# Mutations at a nanobody interface with a DUF4258 protein

A tryptophan on a β-strand is the most distinctive residue of this site on the target, a DUF4258 domain-containing protein from Actinomycetes. Every structure described here, and every gain, loss or lack of change in binding, is a computational estimate rather than a measurement.

Target sequence: MADKANDLTNHAIQRLGQRGVSEEDARAVLGRDPFSYYHDDQWKLGYWDPKSKVFVAKTIDGNINTVMTDVDQAYINRLQGGR

Starting nanobody: QVQLVESGGGLVQPGGSLRLSCAASGSGRKVLIMGWYRQAPGKQRELVAHINKNDITYYADSVKGRFTISRDNAKNTVYLQMNSLKPEDTAVYYCNENYLKRLGDDRGGNETEHSWGQGTQVTVSS

Here is the predicted structure of the unmutated complex.
Amino acid sequence: MADKANDLTNHAIQRLGQRGVSEEDARAVLGRDPFSYYHDDQWKLGYWDPKSKVFVAKTIDGNINTVMTDVDQAYINRLQGGR
Amino acid sequence: QVQLVESGGGLVQPGGSLRLSCAASGSGRKVLIMGWYRQAPGKQRELVAHINKNDITYYADSVKGRFTISRDNAKNTVYLQMNSLKPEDTAVYYCNENYLKRLGDDRGGNETEHSWGQGTQVTVSS
């Protein structure tokens, strides 16, 4: 179903779908509040849905950098703990 | 909306120190990354330092060891302590916040945007 409110959201959902994430799970993870973390010599914005365990990282410019599945709280804690 | 106001700039001799402050008014938004940038005449704006709410910091190589970024949550203020100043530190310094912009749709994504202050001049000259 088309979302009239935001073409950027639809493009992100399409990219996650290419990585095997359903539209429902993509909307859930992207609707989370992101957290910032520093990884691989850059700042990233992390989105994590505990229910689906999908994780999405964006650059601070908004580009999807990483999509992971089966991500648990321990991984999220390590990102926020300041490695 | 939200305004960022820098203060603490001025004229200082080489080797001196200055402390910049950035106060945010109109709070109530979620700020993910705060920082300082600078721009010298005829040059591109460059990152100086970042800090997030977990106090994870990043510094440009040119200022590492001389500048320190910090924050005061109670005052919604970010500071840049600048020590051992050099003439090449002369620039307009800008405060920046990268904050959460909710799209107002529970099916939509949350994005972020940047907010910039007006800048404060730092001049290092004998």

Numbering is sequential along each chain. Initially, binder Ile33, His50, Asn52 and Ile56 surround that tryptophan, target Trp43, while the CDR3 loop reaches the neighboring helices. All mutations are in the binder, and each variant is compared with its parent, the best design so far.

## Variant 1

Once histidine is introduced in place of Leu32, and tyrosine in place of Gly108, Glu111 and Thr112, the predicted interaction weakens sharply. In the parent, Leu32 and Thr112 pack against target Leu45, and Glu111 pairs with target Lys58. Lost charge and added bulk may both matter, but no reliable pose emerges.

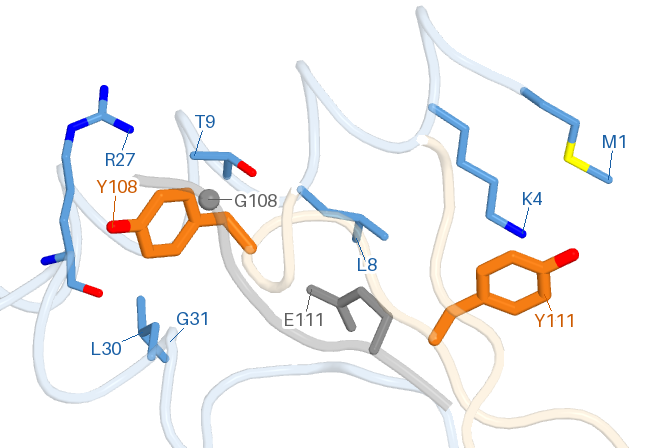
Tyrosine in place of Gly108 and Glu111 (old side chains gray, new orange), with target Leu8, Thr9 and Arg27 in blue. Here and below, any dashes link polar atoms that lie close in one sampled model; the text goes by what most predictions agree on, which may be fewer bonds.

## Variant 2

In silico, leucine in place of Ile33, tryptophan in place of Asn98 and glutamine in place of Asn52 and Arg107 should greatly lower affinity. The variant cannot be placed with confidence. The parent's Asn52 hydrogen-bonds to both backbone and side chain of target Ser36, a geometry that a longer amide may miss.

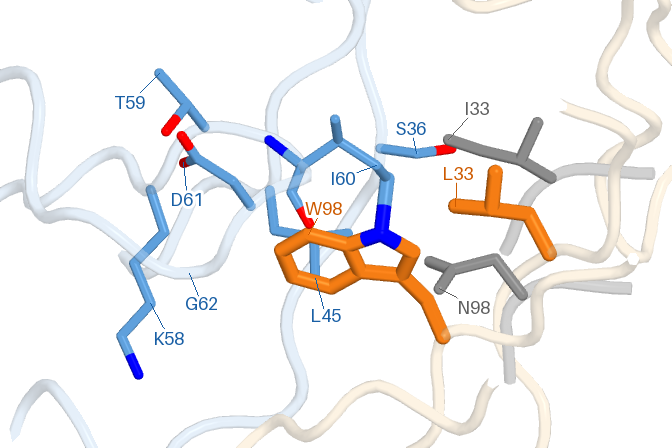
Tryptophan in place of Asn98 and leucine in place of Ile33, with target Ser36, Leu45 and Ile60.

## Variant 3

For glycine in place of Asp105 and serine in place of Gly109, the computed effect on binding is negligible. Position 105 makes no lasting contact either way. Ser109 keeps the backbone hydrogen bond to target Thr9 and adds a bond to target Lys58, perhaps offset by binder Leu32 leaving target Leu45. The parent stays.

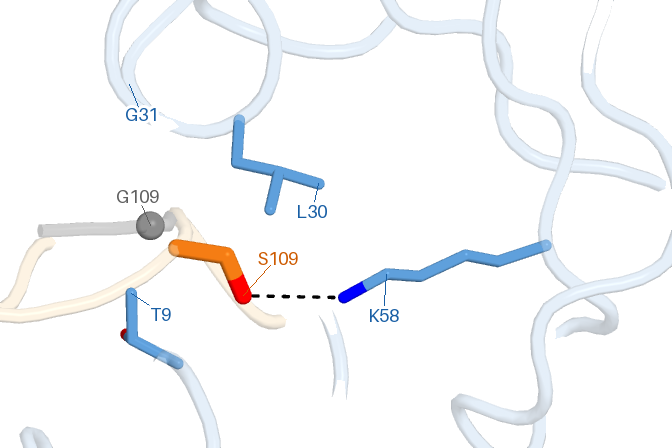
Serine in place of Gly109, with target Thr9 and Lys58.

## Variant 4

With lysine in place of Tyr58 and glycine in place of Asp106, the modelled interaction strengthens. Lysine packs against target Tyr38 as tyrosine did, position 106 still lacks a steady partner, and binder Asn54 gains contact with target Gln80. The contacts do not reveal which mutation helps. Both are carried forward.

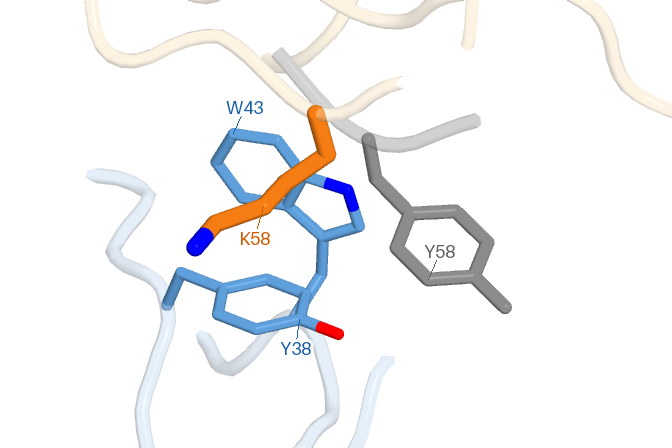
Lysine in place of Tyr58, with target Tyr38 and Trp43.

## Variant 5

Tyrosine in place of Leu32 and aspartate in place of Gly108 are expected to leave affinity about the same. Tyr32 preserves the contacts with target Ser36 and Leu45 and adds Pro34. In a shifted pose, Asp108 brings negative charge near target Asp33, a repulsion possibly balanced by a new salt bridge from binder Lys30 to that aspartate. Neither mutation is kept.

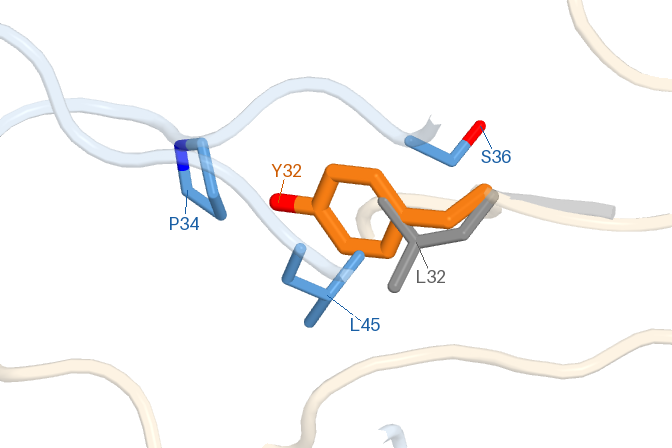
Tyrosine in place of Leu32, with target Pro34, Ser36 and Leu45.

## Variant 6

For isoleucine in place of Leu32 and Asn52, tyrosine in place of Asn54 and glutamine in place of Asn110, the predicted effect is strongly unfavorable. Isoleucine cannot reproduce Asn52's side-chain hydrogen bonds to target Ser36, although without a dependable pose the cause remains uncertain.

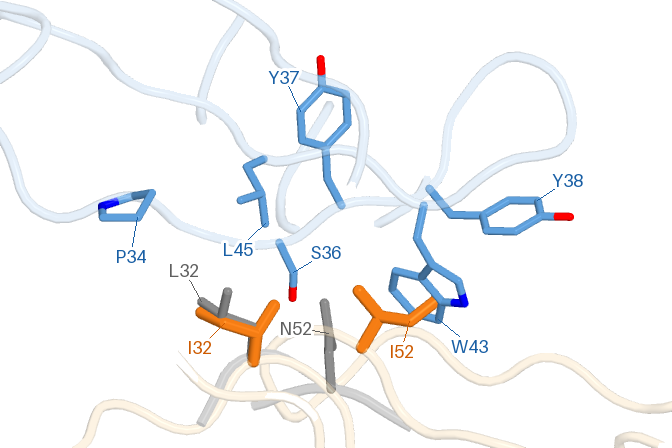
Isoleucine in place of Leu32 and Asn52, overlaid on the parent's pose, with target Ser36 and Trp43.

## Variant 7

Once threonine stands in place of Leu32 and arginine in place of Gly109, the computed interaction weakens greatly. No clear pose results. Threonine offers target Leu45 less nonpolar surface, and arginine may crowd a spot where glycine only grazes target Leu30.

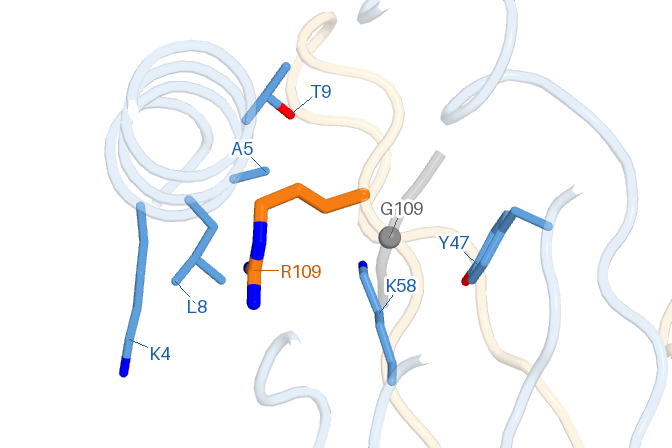
Arginine in place of Gly109, overlaid on the parent's pose, with target Leu8, Thr9 and Lys58.

## Variant 8

In silico, alanine in place of Leu32 and Gly109, serine in place of Asn54 and lysine in place of Arg107 should lower affinity markedly. Shortening Leu32 and Asn54 plausibly removes their packing against target Leu45 and Gln80, respectively, but the binder's placement is unresolved.

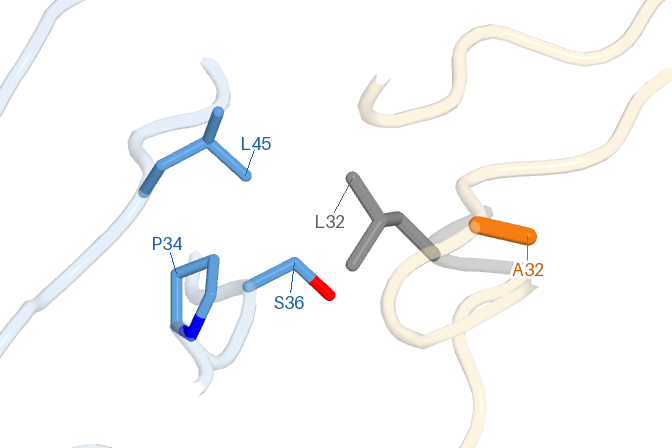
Alanine in place of Leu32, with target Pro34, Ser36 and Leu45.

## Variant 9

The modelled effect of tyrosine in place of Asn52 and serine in place of Gly108 is highly unfavorable. No trustworthy pose is found. Compact Asn52 fits against target Ser36 and Trp43, where a ring may lack room, while losing Gly108 could restrict the loop.

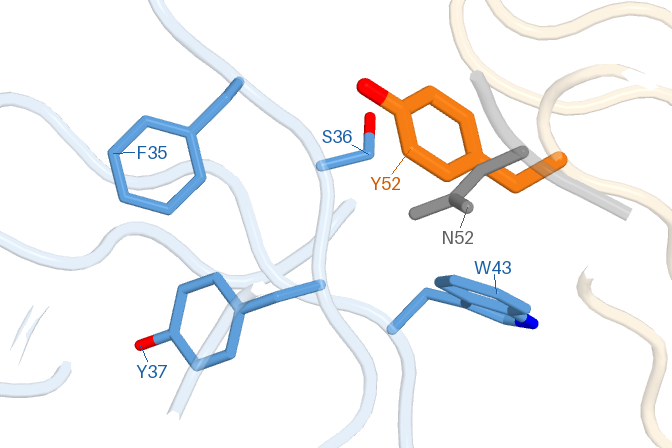
Tyrosine in place of Asn52, with target Ser36 and Trp43.

## Variant 10

With aspartate in place of Ile33 and serine in place of Arg107, the predicted interaction weakens severely. The parent's Ile33 lies against target Trp43 and Ile60, whereas Arg107 merely brushes target Leu30. Placing a charge among nonpolar groups is the likelier cost, though the new pose is uncertain.

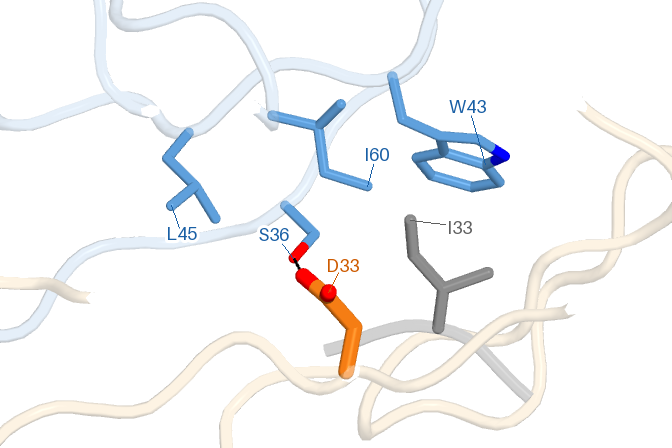
Aspartate in place of Ile33, with target Trp43, Leu45 and Ile60.

## Variant 11

Leucine in place of Asn98 and glycine in place of Asp105 are expected to raise affinity. Asn98 scarcely reaches target Ile60, whereas leucine packs against it, matching two nonpolar surfaces. Position 105 still has no steady contact, so leucine is the more plausible contributor, although it is never tested alone. Both mutations join the parent.

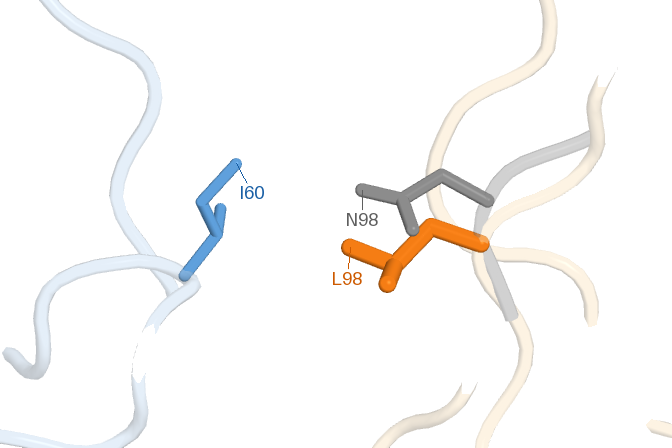
Leucine in place of Asn98, with target Ile60.

## Variant 12

For asparagine in place of Leu32, tyrosine in place of Lys58, serine in place of Arg107 and tryptophan in place of Gly108, the computed effect is very unfavorable. The pose shifts, Ser107 gains hydrogen bonds, and Trp108 lodges among target residues including Leu8, Leu30 and Tyr47. However, position 32 loses target Pro34, Ser36 and Leu45, and position 58 loses target Trp43. The new loop contacts apparently cannot compensate.

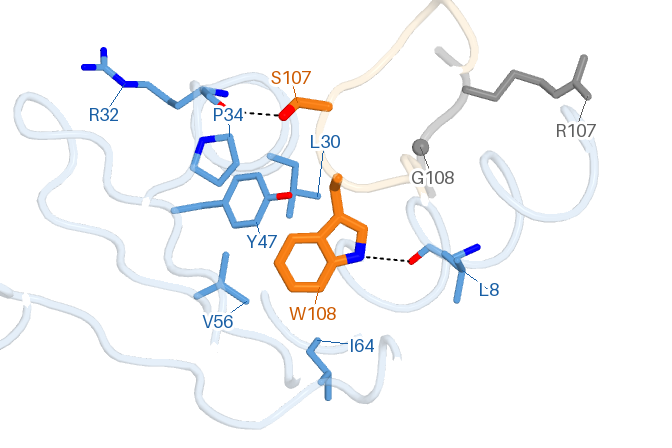
Tryptophan in place of Gly108 and serine in place of Arg107, with the parent overlaid on the new pose and target Leu8, Leu30 and Tyr47.

## Variant 13

Once valine is introduced in place of Ile33 and His50, tyrosine in place of Asn54 and histidine in place of Gly108, the modelled interaction weakens drastically. The valines shrink two partners of target Trp43 and cannot supply His50's hydrogen bond to it. That may explain the loss, but there is no convincing pose to check.

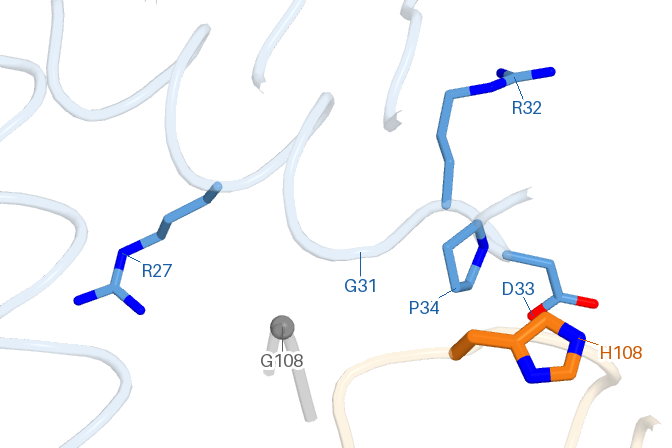
Histidine in place of Gly108, overlaid on the parent's pose, with target Arg27, Gly31 and Asp33.

## Variant 14

In silico, asparagine in place of Ile56, arginine in place of Leu98, isoleucine in place of Leu100 and aspartate in place of Thr112 should sharply lower affinity. Most packing survives, Arg98 hydrogen-bonds to the backbone of target Ile60, and Asp112 pairs with target Lys58. The contacts do not explain the drop, though stripping water from the new polar groups may be costly.

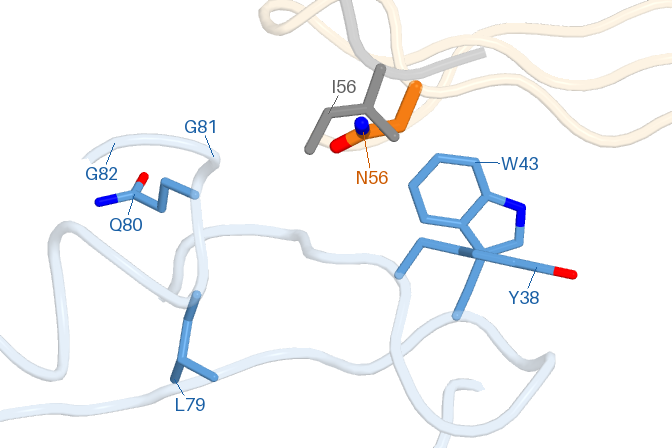
Asparagine in place of Ile56, with target Trp43 and Gly82.

## Variant 15

The predicted effect of histidine in place of Asn52 and glycine in place of Arg107 is strongly unfavorable. The pose becomes indeterminate. Since Arg107 has no stable contact in this parent, disruption of Asn52's bonds to target Ser36 is the simpler explanation.

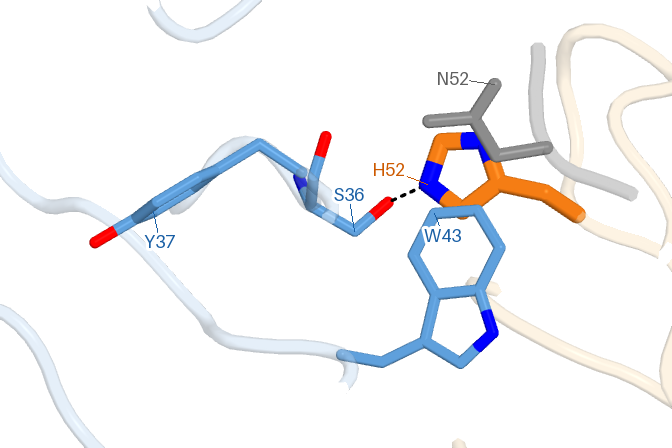
Histidine in place of Asn52, with target Ser36 and Trp43.

## Variant 16

With methionine in place of Lys58 and phenylalanine in place of Leu103, the computed interaction persists essentially unaltered. Methionine retains contact with target Tyr38 but not Trp43, and position 103 trades target Ala5 for Lys4. Positive charge at binder position 58 thus appears dispensable. The parent is retained.

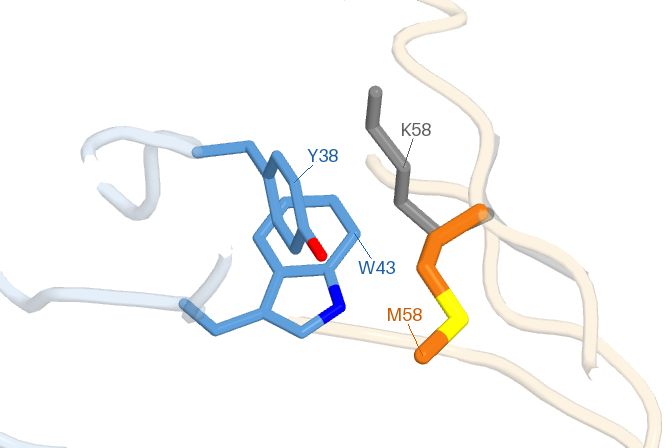
Methionine in place of Lys58, with target Tyr38 and Trp43.

## Variant 17

In silico, leucine in place of Lys30, proline in place of Arg107, serine in place of Gly109 and tyrosine in place of Glu111 should raise affinity. Leucine extends the packing from target Asp33 to Pro34. Proline rests against target Thr9, Arg27 and Leu30, where arginine had no steady partner. Serine adds target Ala5, while position 111 loses target Leu8.

Binder Gly105 and Gly106 also gain backbone hydrogen bonds to target Thr9, suggesting a better-seated loop, although no mutation is isolated. All four are carried forward.

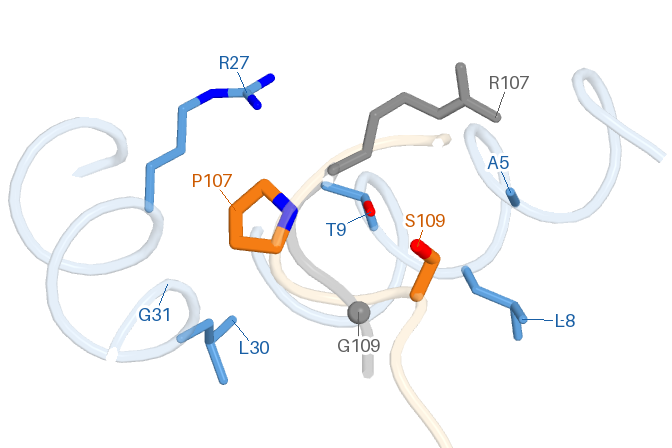
Proline in place of Arg107 and serine in place of Gly109, with the parent overlaid on the new pose and target Ala5, Thr9 and Arg27.

## Variant 18

For alanine in place of Ile33, glutamine in place of Gly105, glutamate in place of Asn110 and phenylalanine in place of Thr112, the modelled effect is highly unfavorable. Phe112 exchanges a hydrogen bond to target Ile60's backbone for broad packing, and the pose shifts. Binder Leu30 and Leu32 leave target Pro34, position 33 leaves target Ser36, and position 105 releases target Thr9. These losses probably outweigh the added packing.

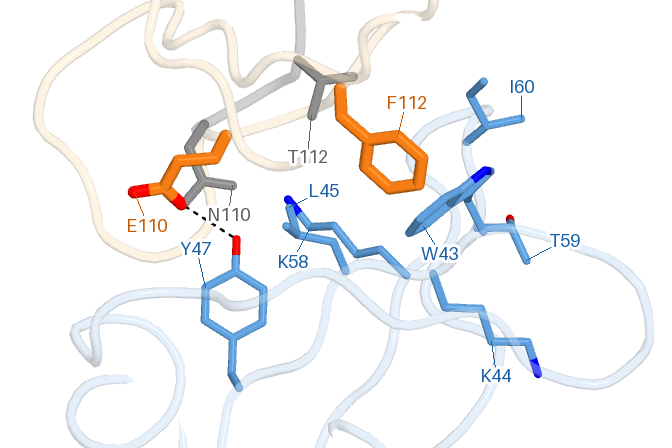
Phenylalanine in place of Thr112 and glutamate in place of Asn110, with target Trp43, Tyr47 and Ile60.

## Variant 19

Once tyrosine stands in place of Gly105 and proline in place of Ser109, the predicted interaction weakens. Both positions lose their backbone hydrogen bonds to target Thr9, as does binder Gly106, and Pro107 leaves target Thr9 and Arg27. Proline lacks a backbone NH and tyrosine is less flexible than glycine, so either could unseat the loop.

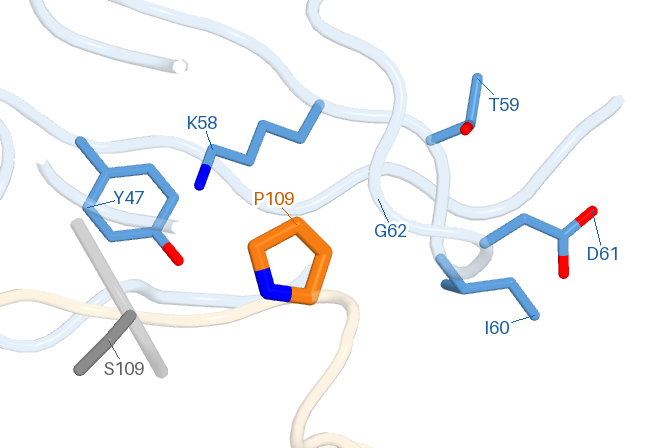
Proline in place of Ser109, with the parent overlaid on the new pose and target Tyr47, Lys58 and Ile60.

## Final design

Variant 17 is the best design, with a confidently modelled interface and much better predicted binding than the start. It combines the mutations of variants 4, 11 and 17.

Final sequence: QVQLVESGGGLVQPGGSLRLSCAASGSGRLVLIMGWYRQAPGKQRELVAHINKNDITKYADSVKGRFTISRDNAKNTVYLQMNSLKPEDTAVYYCNELYLKRLGGGPGSNYTEHSWGQGTQVTVSS

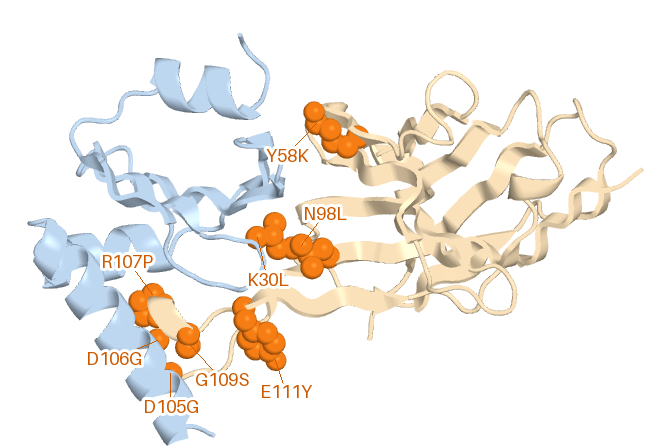
The final complex, with the target pale blue, the binder pale orange and side chains that differ from the start as orange spheres.

## What the target wants

Along the target's strands, the predictions favor nonpolar packing around precise hydrogen bonds. Binder Ile33, His50 and Ile56 enclose target Trp43, while compact Asn52 bonds to target Ser36. Binder position 32 suits leucine, or apparently tyrosine, against target Pro34 and Leu45. Leucine at binder positions 30 and 98 covers target Pro34 and Ile60, respectively, and lysine or methionine at position 58 meets target Tyr38.

In CDR3, the predictions favor the glycine-rich stretch from Gly105 to Ser109, which offers its backbone to target Thr9 and Pro107 to the helices. Binder Arg102 pairs with target Asp33, Asn110 bonds to target Tyr47 and Lys58, and Thr112 bonds to target Ile60's backbone.

Because every variant combines mutations, the cautions are inferences. The predictions disfavor replacing binder Asn52, placing small or polar residues at binder positions 32 and 33, and adding CDR3 bulk that gains contacts at the expense of those with target Pro34, Ser36 and Thr9.